# Nanobody Variants Against a Bacterial Rhodanese Domain Protein

The surface covered by this nanobody lay on a bacterial rhodanese domain-containing protein, where a long loop ran beside helical segments. It presented aromatic and aliphatic side chains interspersed with polar and acidic ones. All structures and changes in binding described here came from calculation, and none from measurement.

Target sequence: MSYAGDITPEQAWAMLRDDPTATLVDVRTDAEWRFVGLPDLAGLGREVVCVEWVHSDGSPNLDFAQELTARVPAGPAVFLCRSGNRSIPAAELATAAGIAPSYNVLDGFEGHLDAQSHRGGTGWRALGLPWKQS

Starting nanobody: QVQLQESGGGLVQPGGSLRLSCAASGFTIRRYSMSWVRQAPGEGREWVSSISAGDGGTRYADSVKGRFTIARDNVKNTLYLLMDSLKSDDTAVYYCAKAFSEGNPGYLPYWGQGTQVTVSS

Folding the sequences together gives this model.
């Protein structure tokens, strides 16, 4: 095991706001960051750390642990993906690598699909937390 | 303790076939995404193929689609790569790799020692 636990996007925001050592790590793909958008931490004077868990073609990121430990200091880390699935194993790996406490963000950036195959009912963006598109 | 041991490599002529095997111990192979990764001399690592946990959906790099088949024998706890229509570009050390977490693809920290495949006339 494991990681420090699941937190809501609002709890993640509060942690980032209140603890300047906390890092937000987005483990989605480059295509998602560019075309869907990403959290906007400019109001906190910080940047999201972006490291793909898997690449857009479905292949594993063979350098994930190396990239993560090079860019994320030992300290609180909050892991975000599309809907909360990829970020759990990322938080577990981060914890094993000495980045602790590491948390998973429930519902991710876009949330889960609804009955009409739409996202947007849950997650970082649906809650109105700061985010941006290109 | 996770261990992965590849075998079945060798020297083969273009157009030939090989079957690579990866004997796994210390974990149940069905529970994890498993992958083949290769490395040619002087080059970076190249993902070849993966099989998902459970029922085993398969994925292939474009360079090997239609020629290679990944398969898993859950009784023998063994992963296979069936390689047909081999080309000189397939020359590499082939590694078996296990995903970090049950049921989730992604990071592959566990690797075997590799088996050499050489395709030359």
């Amino acid at each position: 095991m494991s990681y420090a636990g699941d937190i809501t996007p609002e709890q993640a925001w509060a942690m980032l706001r209140d603890d300047p050592t906390a890092t937000l790590v987005d483990v989605r793909t480059d295509a998602e960051w560019r075309f869907v958008g990403l959290p906007d931490l400019a109001g906190l004077g910080r940047e999201v750390v972006c490291v793909e868990w898997v690449h857009s073609d479905g292949s594993p990121n063979l350098d994930f642990a190396q990239e993560l430990t090079a860019r994320v200091p030992a300290g609180p880390a909050v892991f975000l993906c599309r809907s909360g699935n990829r970020s759990i194993p990322a938080a577990e790996l981060a914890t094993a690598a000495g980045i602790a406490p590491s948390y998973n963000v429930l519902d991710g950036f876009e949330g889960h699909l609804d009955a009409q195959s739409h996202r947007g009912g849950t997650g970082w963006r649906a809650l109105g937390l700061p985010w941006k598109q290109s | 303790q996770v261990q992965l041991q590849e075998s079945g490599g060798g020297l083969v002529q273009p157009g030939g076939s090989l079957r690579l095997s990866c004997a796994a111990s210390g974990f149940t192979i069905r529970r994890y995404s498993m992958s083949w990764v290769r490395q040619a001399p002087g080059e970076g690592r190249e993902w070849v193929s993966s099989i998902s946990a459970g029922d085993g959906g398969t994925r292939y790099a474009d360079s090997v689609k239609g020629r290679f088949t990944i398969a898993r024998d859950n009784v023998k706890n063994t992963l296979y790569l069936l390689m047909d229509s081999l080309k000189s570009d397939d020359t590499a050390v082939y590694y078996c790799a296990k995903a970090f977490s049950e049921g989730n693809p992604g990071y592959l920290p566990y690797w075997g020692q590799g088996t050499q495949v050489t395709v030359s006339s």

Residues were numbered sequentially along each chain, without an antibody numbering scheme. At the start, the nanobody's framework residues Val37, Arg45 and Trp47 lay against the target loop from Ser59 to Asp63. Its third complementarity-determining region (CDR3) reached both the loop and the helices. Each variant was made from, and compared with, the working design, meaning the best design up to that point.

## 1. Leucine at position 100

Leucine in place of Phe100, in CDR3, was predicted to weaken binding. The phenylalanine ring had rested on the target's helical Glu92 and Leu93, which a smaller, branched side chain may have covered less well. The variant could not be placed reliably on the target, and Phe100 stayed.

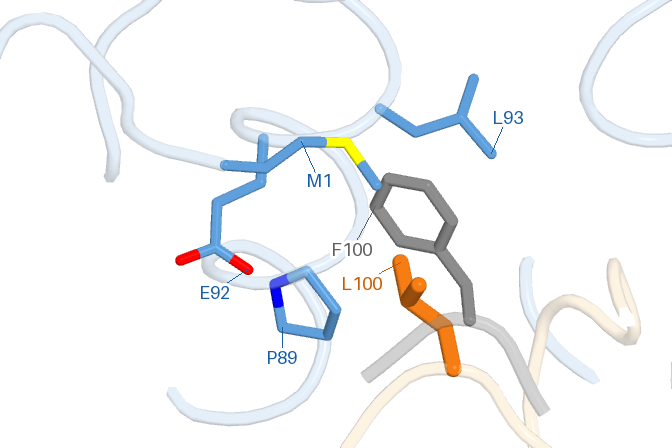
Leucine (orange) in place of Phe100 (gray), with target residues including Glu92 and Leu93 in blue. Throughout, dashed lines are the polar contacts of just the one model drawn; the description keeps to bonds found in a majority of the models.

## 2. Histidine at 101 and isoleucine at 108

Histidine in place of Ser101, with isoleucine in place of Leu108, gave a predicted loss. Of these CDR3 residues, the serine had only grazed the target's Pro89 and Glu92, while the leucine had lain against Pro60 and Leu62. No dependable complex emerged to show which replacement was responsible, and neither was kept.

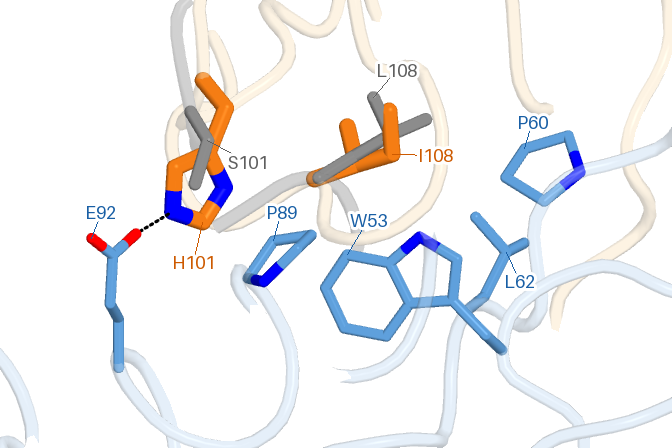
Histidine and isoleucine in place of Ser101 and Leu108, with target Pro60, Leu62, Pro89 and Glu92.

## 3. Asparagine at position 101

The calculation disfavored asparagine in place of Ser101. An amide can reach farther than a hydroxyl, but the variant's position was too uncertain to show whether it engaged the target's Pro89 or Glu92. The working design was unchanged.

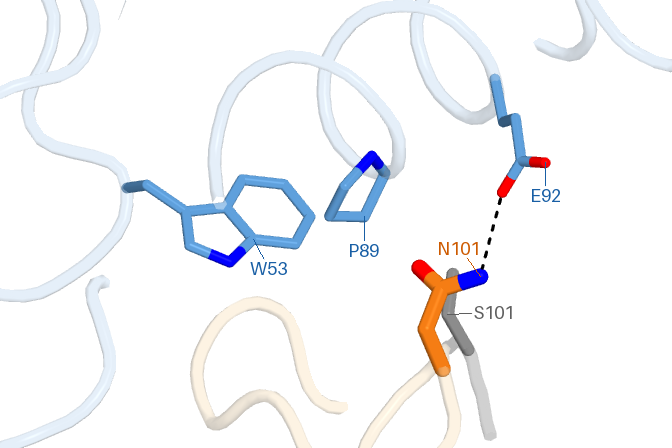
Asparagine in place of Ser101, with target Trp53, Pro89 and Glu92.

## 4. Alanine at position 101

Alanine in place of Ser101 was predicted to be harmful and was set aside. It removed only a hydroxyl, yet left no reliable binding geometry. The serine's marginal contact with the target's Pro89 and Glu92 did not explain the loss.

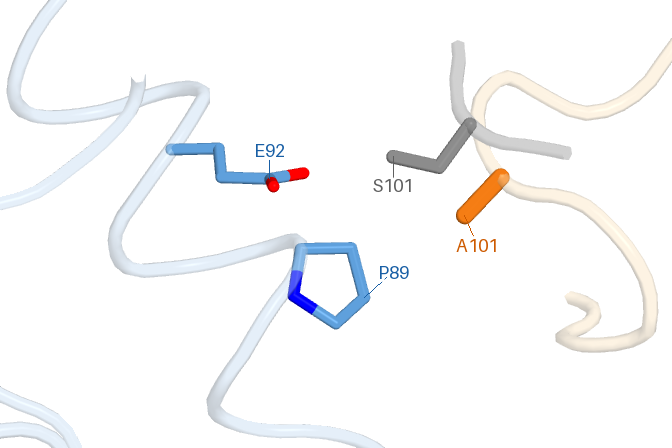
Alanine in place of Ser101, with target Pro89 and Glu92.

## 5. Isoleucine at position 107

Isoleucine in place of Tyr107, in CDR3, brought a predicted loss. The tyrosine had touched the target's Trp53, Ala65 and Leu93, bridging loop and helices. Isoleucine was perhaps too short for that span, although its own contacts were uncertain. Tyrosine was retained.

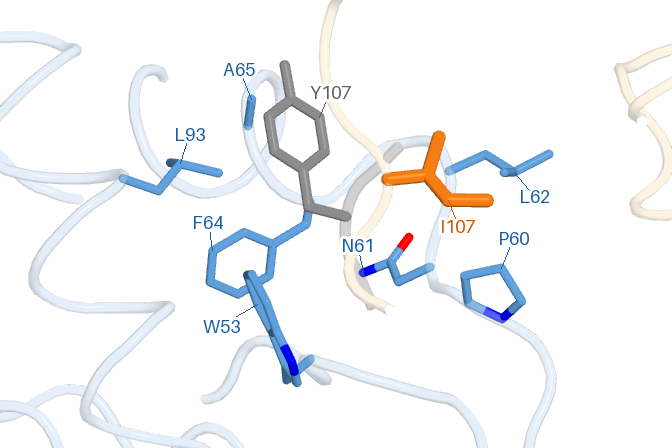
Isoleucine in place of Tyr107, with target Trp53, Ala65 and Leu93.

## 6. Tryptophan at position 107

Tryptophan in place of Tyr107 was predicted to weaken binding and was dropped. The complex could not be modelled with confidence, but the larger ring system may have fitted poorly among the target's Trp53, Ala65 and Leu93. Aromatic character alone appeared insufficient.

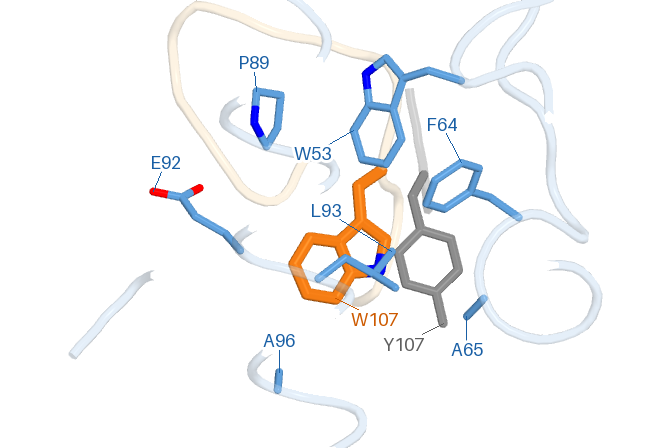
Tryptophan in place of Tyr107, with target Trp53, Phe64, Ala65 and Leu93.

## 7. Tryptophan at 59 and aspartate at 104

Tryptophan in place of Arg59 in CDR2, with aspartate in place of Asn104 in CDR3, was disfavored by the calculation. The original residues had contacted the target's Gly58 and Pro89, respectively. Either a bulky ring beside the loop or a charge beside nonpolar proline could have been costly, but no trustworthy structure distinguished them. Both replacements were discarded.

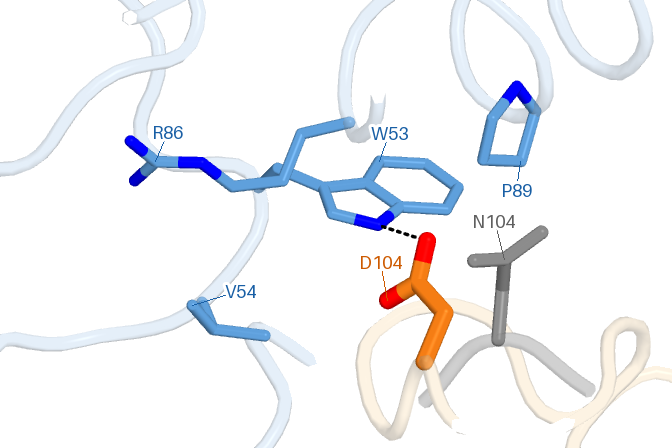
Aspartate in place of Asn104, with target Trp53, Val54, Arg86 and Pro89.

## 8. Histidine at 101 and valine at 107

Combining histidine in place of Ser101 with valine in place of Tyr107 was predicted to be harmful, so the working design stood. Removing the ring that had met the target's Trp53, Ala65 and Leu93 was a plausible cause. However, the new contacts were unresolved, and histidine may have contributed.

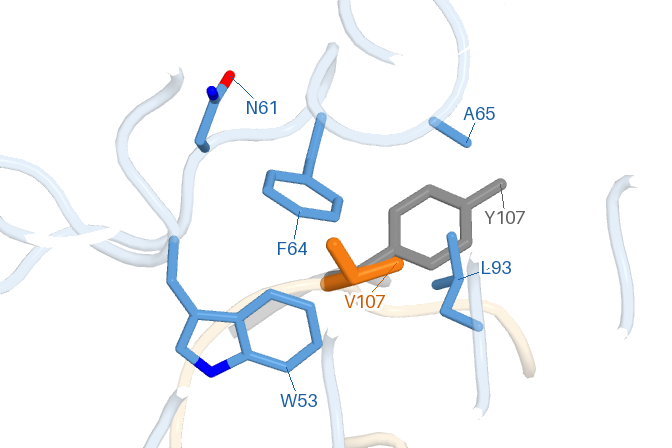
Valine in place of Tyr107, with target Trp53, Ala65 and Leu93.

## 9. Arginine at 106 and alanine at 107

Arginine in place of Gly106 and alanine in place of Tyr107 together produced a predicted loss and were not kept. The CDR3 glycine had lightly brushed the target's Trp53, Val54 and Pro60. The pair added a long, charged side chain there and removed the neighboring ring, either of which might explain why no convincing complex formed in the model.

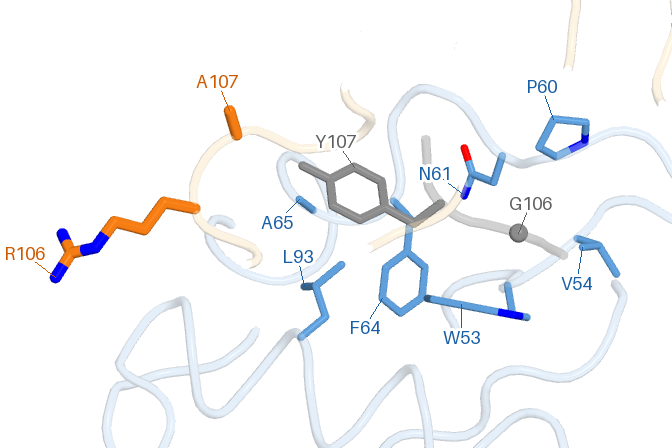
Arginine and alanine in place of Gly106 and Tyr107, laid onto the earlier design's pose, with target Trp53, Val54, Pro60 and Leu93.

## 10. Histidine at 100 and methionine at 106

With histidine in place of Phe100 and methionine in place of Gly106, binding was predicted to weaken. A more polar ring may have suited the target's Leu93 poorly, or CDR3 may have needed glycine's small size and flexibility. The variant's placement was too doubtful to decide, and the starting nanobody remained the working design.

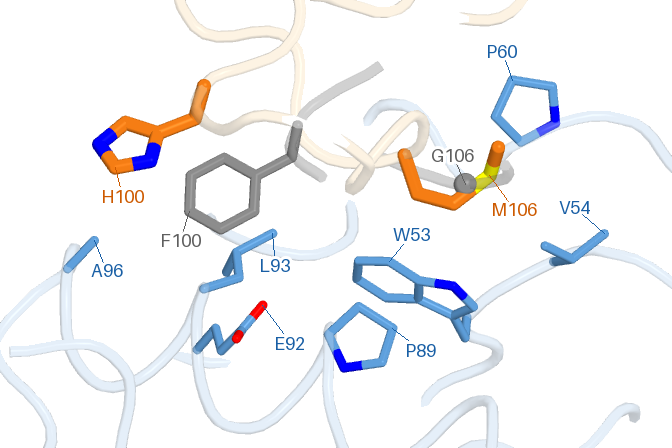
Histidine and methionine in place of Phe100 and Gly106, with target Trp53, Pro60, Glu92 and Leu93.

## 11. Asparagine at 101 and phenylalanine at 105

Asparagine in place of Ser101, with phenylalanine in place of Pro105, was predicted to strengthen binding. In CDR3, Pro105 had offered only a backbone hydrogen bond to the target's Trp53. Phenylalanine preserved that bond and spread its ring over Val54, Gly58, Ser59 and Pro60 of the target loop. Asn101 settled against the target's Pro89 and hydrogen-bonded to Glu92, both of which serine had scarcely reached.

Because asparagine alone had been disfavored in variant 3, the gain appeared to require phenylalanine, which perhaps held CDR3 where the amide could be useful. Both replacements entered the working design.

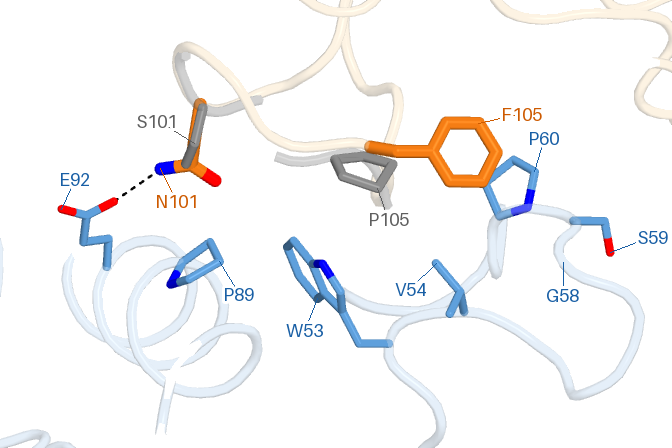
Asparagine and phenylalanine in place of Ser101 and Pro105, with target Trp53, Val54, Pro60, Pro89 and Glu92.

## 12. Valine at position 104

Valine in place of Asn104 gave a large predicted gain and was carried forward. Both side chains rested against the target's Pro89, so no new partner explained the difference. The likely reason was chemical: burying an amide sacrifices hydrogen bonds to water that a proline ring cannot replace, whereas valine makes a nonpolar contact without that cost.

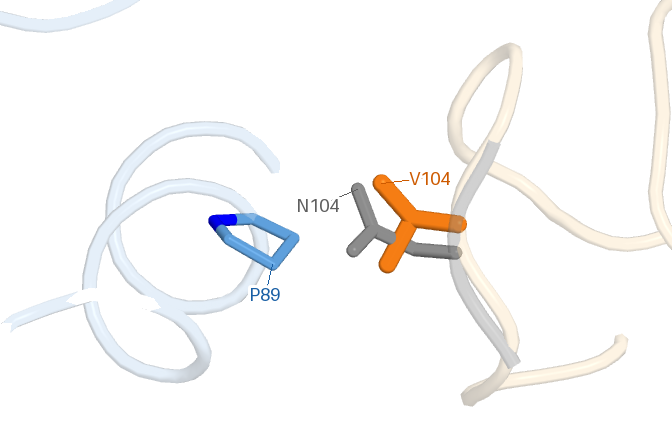
Valine in place of Asn104, with target Pro89.

## 13. Alanine at position 109

The calculation favored alanine in place of Pro109, and it joined the working design. Neither residue at this CDR3 position touched the target consistently. Elsewhere, the nanobody's Asn101 gained a hydrogen bond to the backbone of target Pro89, while its Tyr107 lost contact with target Leu62. The benefit was probably indirect, with release of proline's backbone constraint letting CDR3 settle differently.

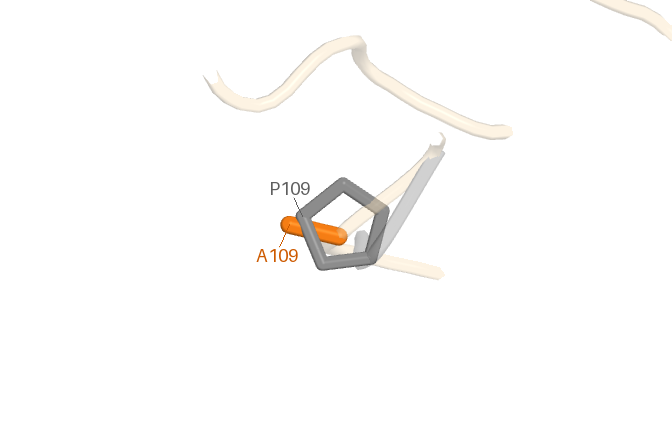
Alanine in place of Pro109, with no target residue near enough to be drawn.

## 14. Serine at 101 and proline at 105

Restoring serine in place of Asn101 and proline in place of Phe105 was predicted to weaken binding. Serine gave up the hydrogen bonds to the target's Pro89 and Glu92. Proline kept the backbone bond to target Trp53 but no longer covered Val54 and Pro60.

The nanobody's Phe100 and Val104 also lost contact with target Ala96 and Pro89, respectively, although its Arg59 regained target Gly58. Asn101 and Phe105 therefore seemed, as a pair, to support their neighbors, and both stayed.

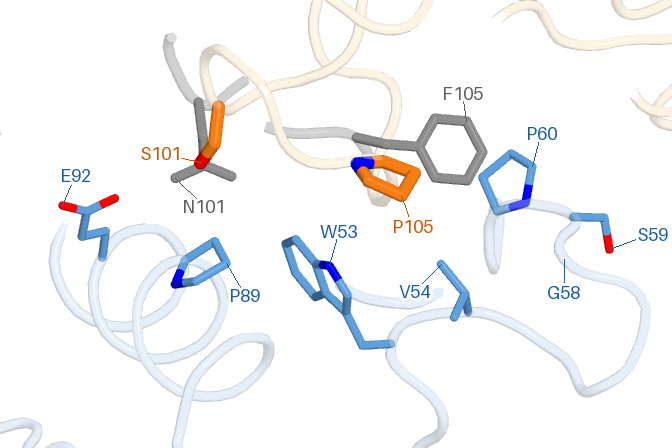
Serine and proline in place of Asn101 and Phe105, with target Trp53, Val54, Pro60, Pro89 and Glu92.

## 15. Histidine at position 107

Histidine in place of Tyr107 was predicted to be harmful. It still met the target's Trp53, Ala65 and Leu93 but missed Phe64, which tyrosine reached in the working design. The nanobody's Leu108 also parted from target Pro60. The smaller, more polar ring probably filled this hydrophobic site less completely, and tyrosine was kept.

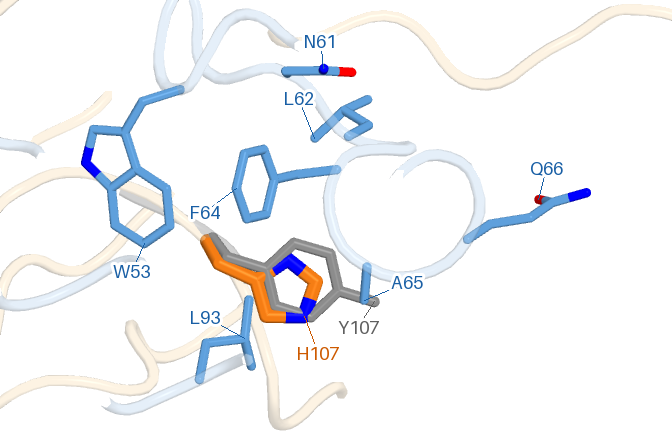
Histidine in place of Tyr107, with target Trp53, Phe64, Ala65 and Leu93.

## 16. Serine at 107 and asparagine at 108

Serine in place of Tyr107, with asparagine in place of Leu108, caused a large predicted loss. Tyrosine had covered the target's Trp53, Phe64, Ala65 and Leu93, and leucine its Pro60 and Leu62. Small polar side chains presumably matched this nonpolar surface badly, though no reliable complex was obtained and their effects could not be separated. Neither was adopted.

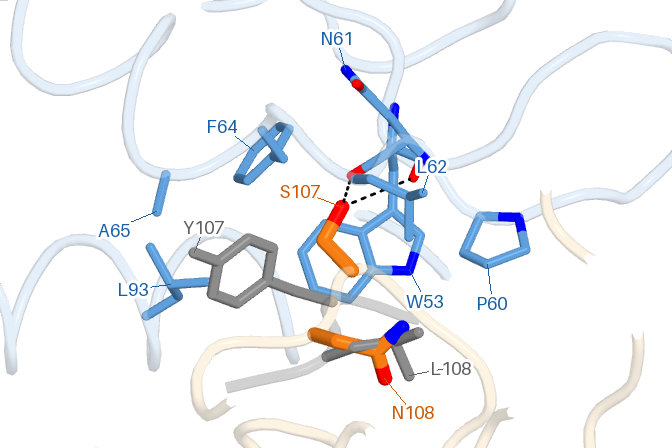
Serine and asparagine in place of Tyr107 and Leu108, with target Trp53, Pro60, Leu62, Phe64 and Leu93.

## The resulting design and the target's preferences

Variant 13 was the best overall. It differed from the start by carrying Asn101, Val104, Phe105 and Ala109, and it was predicted to bind far better.

Final nanobody: QVQLQESGGGLVQPGGSLRLSCAASGFTIRRYSMSWVRQAPGEGREWVSSISAGDGGTRYADSVKGRFTIARDNVKNTLYLLMDSLKSDDTAVYYCAKAFNEGVFGYLAYWGQGTQVTVSS

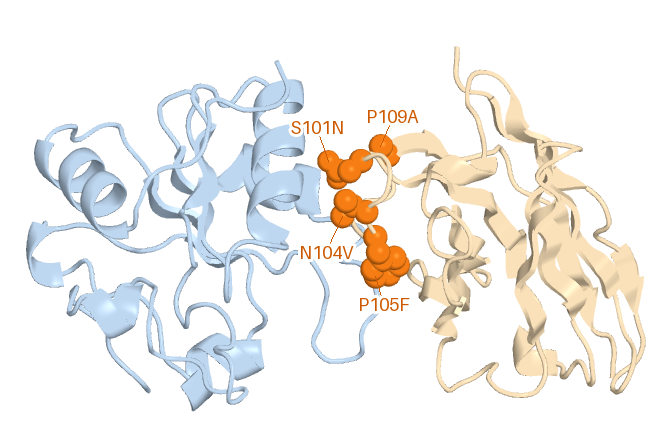
The whole final complex, with the target pale blue, the nanobody pale orange and the side chains that differ from the start as orange spheres.

The predictions favored a largely hydrophobic CDR3 spanning the target's loop and helices, with tyrosine at 107 bridging the two. Against the loop, they favored phenylalanine at 105 over Val54 and Pro60, and leucine at 108 over Pro60 and Leu62. On the helical side, they favored phenylalanine at 100 against Glu92, Leu93 and Ala96, and especially nonpolar valine at 104 against Pro89. Asparagine at 101 supplied hydrogen bonds but was favored only alongside Phe105, while alanine was preferred to proline at 109.

The framework completed the modelled interface, although its positions were never varied. Its Val37, Arg45 and Trp111 gathered around target Leu62, and its Trp47 lay on target Ser59 and Pro60. Arg45 also hydrogen-bonded to the Leu62 backbone and formed a salt bridge with target Asp63.

The calculations argued against smaller or larger substitutes for Tyr107 and against leucine at 100. They also disfavored long side chains at 106, aspartate at 104, tryptophan at 59 and replacements of Leu108, though these were seen only in combinations and so offered weaker guidance.